User: An arginine on one helix of this target, a DUF2200 domain-containing protein from Candidatus Cryptobacteroides sp., pairs with an aspartate on a nanobody binder.

Target: MAVNIFEMAFAKVYPCLIAKAERKGRTRDEVLLVTSWMTGYSPEQLEEMLLSDATYGQFLSGAPAMNPARLDVRGKVCGVQVETIEDPMMRDLRTLDKLVDELAKGWTIEKITGKRI

Starting nanobody: QVQLVESGGGSVQAGGSLRLSCAASGNIDDFIVMGWFRQGPGKEREGVASILIATRSTYYTDSVKGRFTISQDNAKNTIYLQMNSLKPEDTAMYFCAGSRSLSGSLFDPEYYDYWGRGTQVTVSS

How should I read the trials?

Model: All structures and outcomes here are computed, not measured. Numbering runs sequentially along each chain, not by an antibody scheme. Each trial is compared with the parent sequence, the best design so far.

User: What does D29E/S101Y/S105F do? In CDR1, D29 pairs with that arginine, target R23. In CDR3, S101 skims the surface and S105 hydrogen-bonds to target V3's backbone.

Model: It scores above the start and becomes the parent sequence. E29 keeps the salt bridge, Y101 lies against target V77, C78, D97 and D101, and F105 meets target N4. The rings probably bury more surface, though no edit can be credited alone.

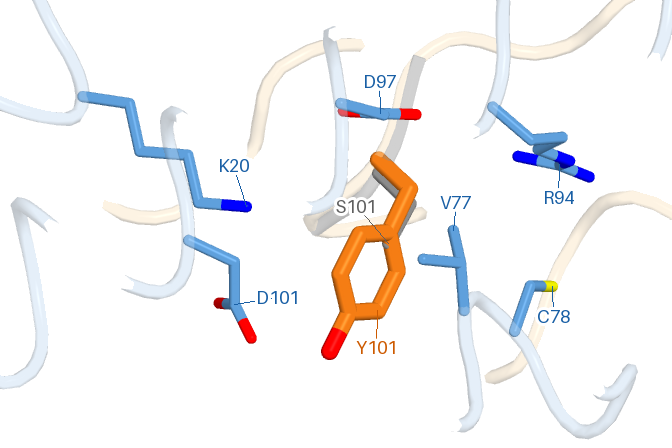
S101Y near target V77, C78, D97 and D101, with the old side chain gray, the new one orange and the target blue. Throughout, dashed lines are the polar contacts of just the one model drawn; the text goes by what most predictions agree on, which may be fewer bonds.

User: And Y59D/R100K/L106K? Y59 in CDR2 and L106 in CDR3 touch target V3 and M8, L106 also bonds to V3 backbone to backbone, and R100's backbone bonds to target K20.

Model: The calculation strongly disfavors it. K100 retains its bond, but D59 and K106 lose steady contact. Charges likely suit this greasy patch poorly.

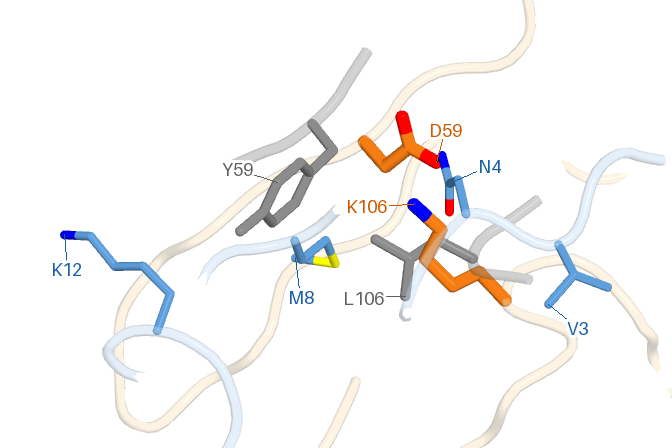
Y59D and L106K with target V3, N4, M8 and K12.

User: What about E29Y/D30Q/L102F? E29 and D30 pair with target R23. L102 nestles among target I5, V13, L17 and Y56, its backbone bonding to R94 and D97.

Model: It scores far below the parent sequence. The complex cannot be placed reliably, so lost acids and a crowded pocket are only possible explanations.

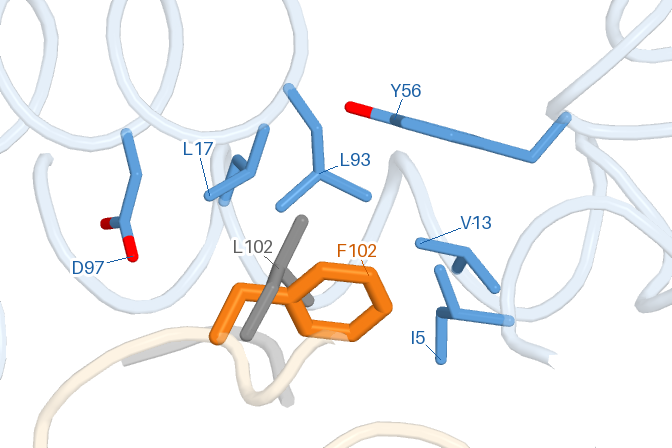
L102F with target I5, V13, L17 and Y56.

User: How does Y59L/G104Y/L106Y fare? Y59 and L106 cover target V3 and M8, while G104 shares a backbone hydrogen bond with target I5.

Model: It is predicted to diminish binding sharply. Y104 reaches target N4, F6 and M90, Y106 touches I5 and M8, and L59 keeps M8. However, the binder's L102 loses target Y56 and its bond to D97, suggesting that the rings displace CDR3.

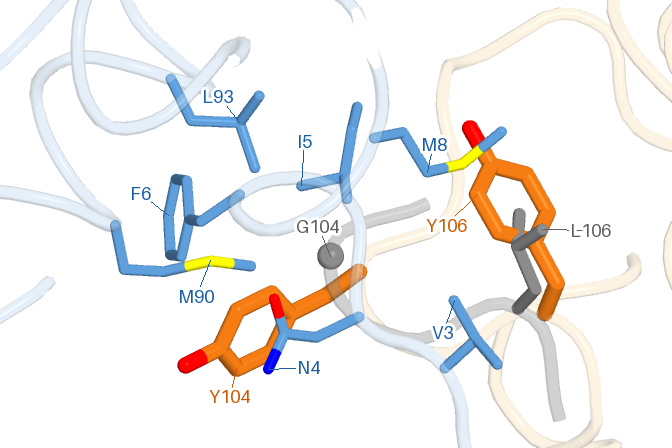
G104Y and L106Y with target V3, N4, I5, F6, M8 and M90.

User: Consider E29D/S57Q/Y59L. E29 pairs with target R23, S57 touches K12, and Y59 covers V3 and M8.

Model: This is inferior by the score. L59 keeps both partners and Q57 adds target M8, but D29 makes no salt bridge. Shorter reach may matter, although aspartate does form that bridge in the starting design.

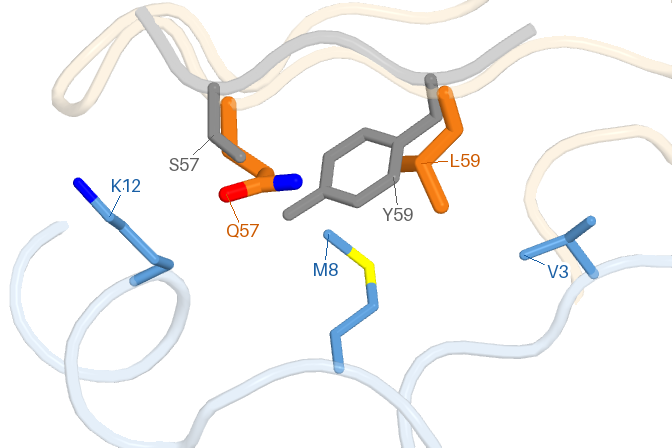
Y59L and S57Q with target V3, M8 and K12.

User: What happens with T55Y/G104F? T55 in CDR2 touches target K12 and P15 and bonds to K12's backbone. G104 bonds to target I5.

Model: The score falls far below the parent sequence's. Y55 shifts to target P15 and C16, and F104 leans on I5, keeping the bond. The binder's L52 and A54 lose hydrophobic contacts, so added bulk may pry CDR2 away.

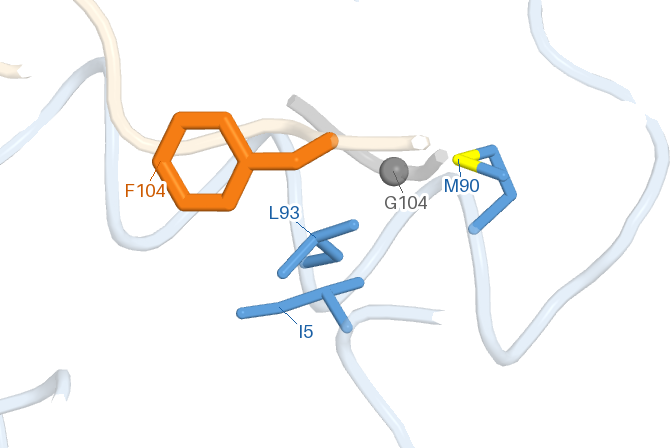
G104F with target I5, M90 and L93.

User: And Y101V/Y111E? Y101 spans target V77, C78, D97 and D101, while Y111, also in CDR3, rests against M90 and R94.

Model: The calculation disfavors it. E111 forms a salt bridge with target R94, but V101 reaches only V77 and C78. The new charge pair apparently fails to offset losing both rings.

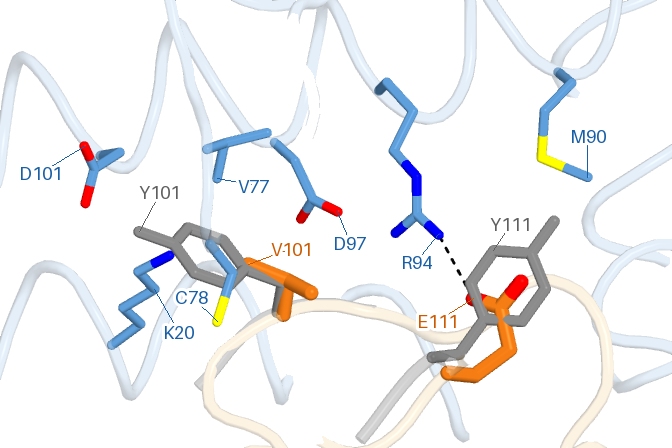
Y101V and Y111E with target V77, C78, M90 and R94.

User: What of N27Y/Y111I? N27 in CDR1 grazes target R23, and Y111 contacts M90 and R94.

Model: It scores about level with the parent sequence, which stays. Y27 still only grazes R23, I111 brushes target C78, and E29 loses its salt bridge. Neither the ring at 111 nor that bridge seems indispensable.

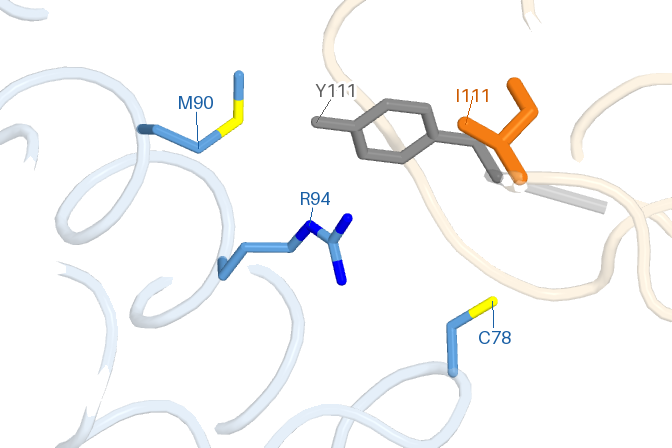
Y111I with target C78, M90 and R94.

User: How about T55H/Y101K? T55 touches target P15 and bonds to K12, and Y101 stretches from target V77 and C78 to D97 and D101.

Model: A large loss of binding is predicted. H55 touches K12 without the bond, and K101 keeps V77 and C78 but pairs with neither aspartate. An unpaired charge, or another ring at 55, could be responsible.

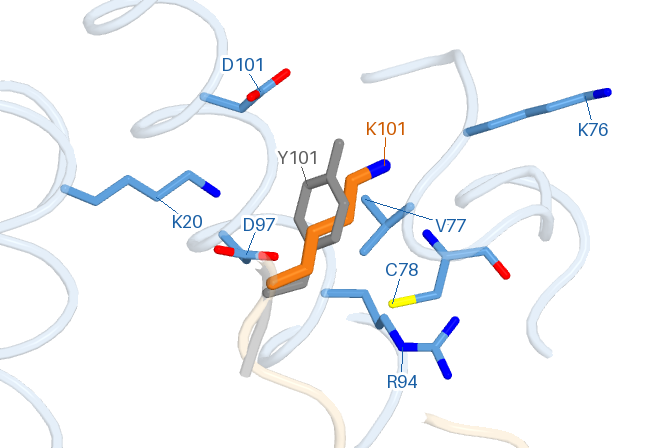
Y101K with target V77, C78, D97 and D101.

User: What does Y101S/F105Y do? Y101 covers that same patch, and F105 touches target N4.

Model: The score is essentially unchanged, so the parent sequence stays. S101 makes only glancing contact, while Y105 touches target A2 and N4. Either Y105 compensates or the ring at 101 matters less than its contacts suggest.

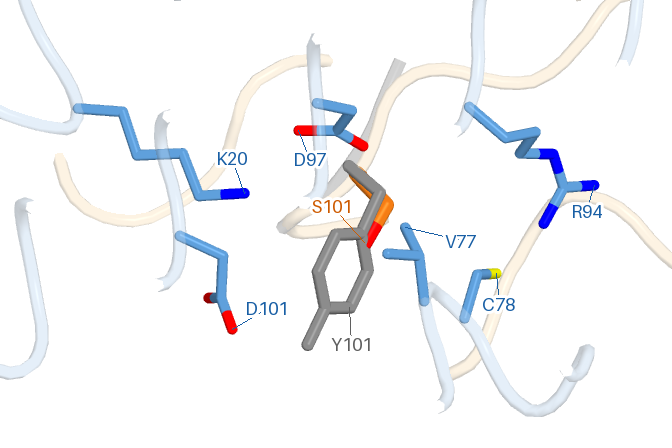
Y101S with target K20, V77, C78 and D97.

User: And D30N/I32K in CDR1? D30 pairs with target R23, while I32 lightly brushes C16, L17, K20 and D97.

Model: It is far inferior by the score, with no dependable binding geometry. Removing an acid and adding a lysine near target K20 and R23 may cause repulsion, but no contacts can confirm this.

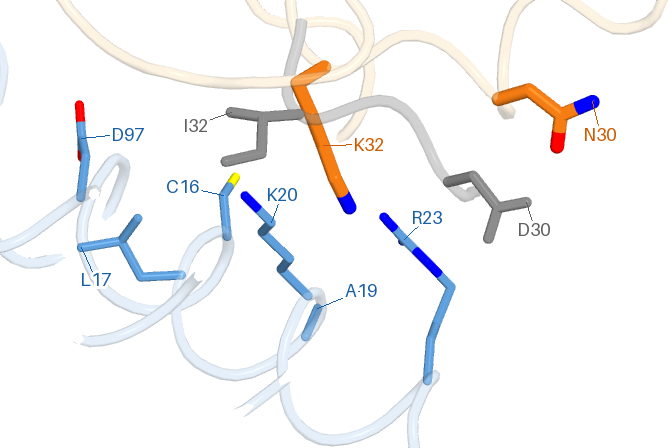
I32K and D30N with target C16, L17, K20 and R23.

User: What about S103G/Y111N? S103 in CDR3 grazes target I5, and Y111 lies against M90 and R94.

Model: The calculation favors it, and both edits enter the parent sequence. N111 hydrogen-bonds to target R94, G103 sits lightly by I5, L93, R94 and D97, and the binder's L106 gains I5. Glycine may help the loop settle, though the edits are not separated.

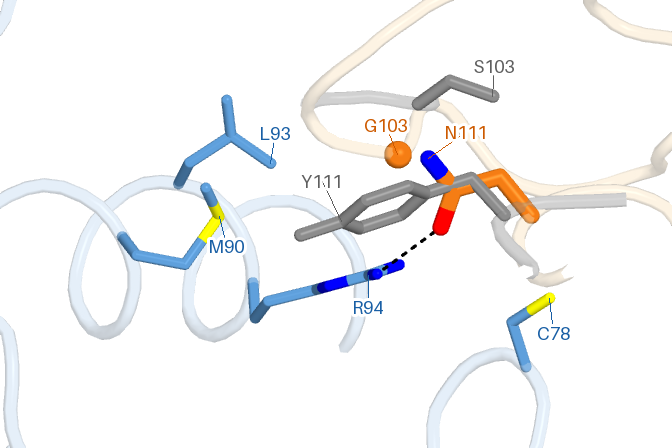
Y111N and S103G with target C78, M90, L93 and R94.

User: How does I32A/F105D fare? I32 now rests against target K20, and F105 against N4.

Model: It scores well below the parent sequence. A32 only brushes target C16, while D105 touches A2 and bonds to V3's backbone. The binder's L102 and L106 also lose contacts. Shedding hydrophobic surface probably costs more than the bond returns.

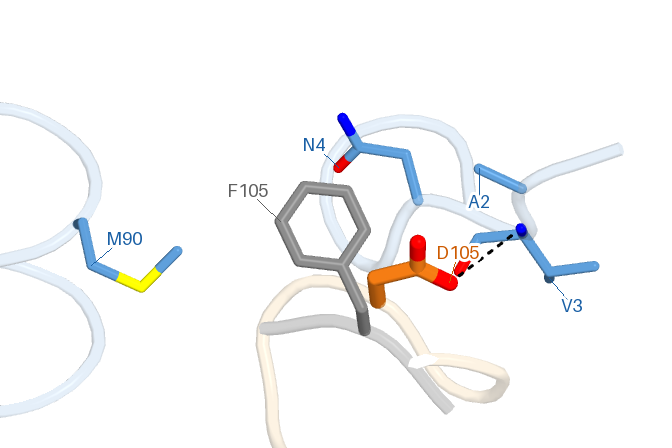
F105D with target A2, V3, N4 and M90.

User: And T55V/Y59L? T55 touches target K12 and P15, bonding to K12, and Y59 covers V3 and M8.

Model: This is predicted to boost binding, and both edits are carried forward. V55 gives up the bond and settles against target C16, while L59 keeps V3 and M8. The binder's D30 gains a salt bridge to target K24. Valine plausibly offers a nonpolar fit at threonine's size. Y59L also appears in two losing trials, so its own effect is unclear.

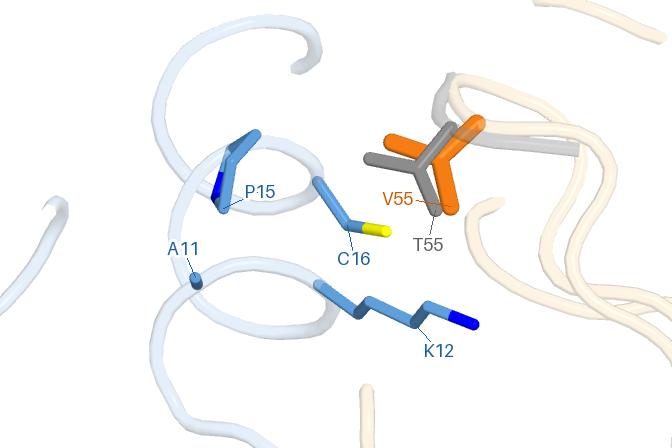
T55V with target A11, K12, P15 and C16.

User: What about Y101L/L102F? Y101 covers its patch and now hydrogen-bonds to target D101. L102 contacts target V13, L17 and Y56, with a backbone bond to D97.

Model: It is heavily disfavored by the calculation. L101 loses target C78 and the bond to D101. F102 gains I5 and C16 but loses Y56, and the binder's G103 loses its bond to D97. The ring may be too large to seat like leucine.

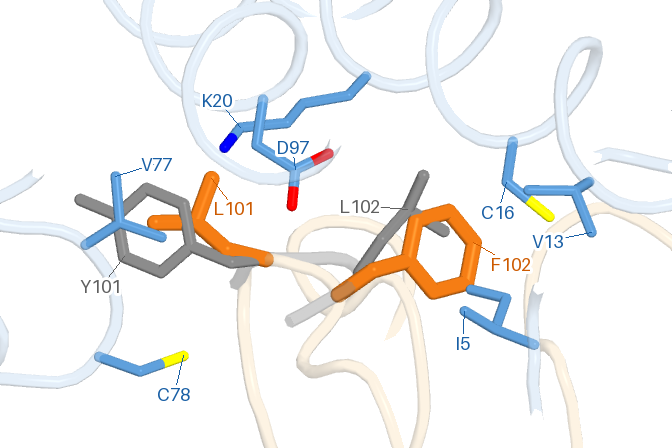
L102F and Y101L with target I5, V13, C16, V77 and D97.

User: Which design is best overall, and what does this target want?

Model: The best carries D29E/T55V/Y59L/S101Y/S103G/S105F/Y111N. It scores far above the start, with a confidently predicted interface.

Final nanobody: QVQLVESGGGSVQAGGSLRLSCAASGNIEDFIVMGWFRQGPGKEREGVASILIAVRSTLYTDSVKGRFTISQDNAKNTIYLQMNSLKPEDTAMYFCAGSRYLGGFLFDPENYDYWGRGTQVTVSS

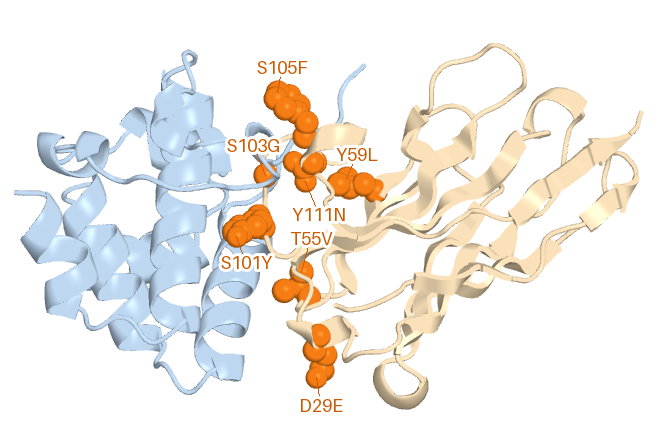
The whole final complex, with the target pale blue, the binder pale orange and side chains that differ from the start as orange spheres.

The predictions favor a closely fitted CDR3. Its L102 sits among target V13, L17 and Y56, glycines at 103 and 104 make backbone bonds to target R94, D97 and I5, and an aromatic at 105, L106 and F107 cover the target's N-terminal stretch. Tyrosine at 101 fits over target V77 and C78, though serine scores similarly alongside Y105. Position 111 accommodates asparagine beside target R94.

In CDR1, the predictions favor acids at 29 and 30 facing target R23 and K24, and isoleucine at 32 against K20. In CDR2, they favor compact nonpolar side chains at 52, 54 and 55 around target C16, with a hydrophobic residue at 59 over V3 and M8.

They disfavor designs with rings at binder positions 55, 102 or 104, charges at 32, 59, 101, 105 or 106, or no acid at 30. Every trial combines edits, so these preferences remain inferences.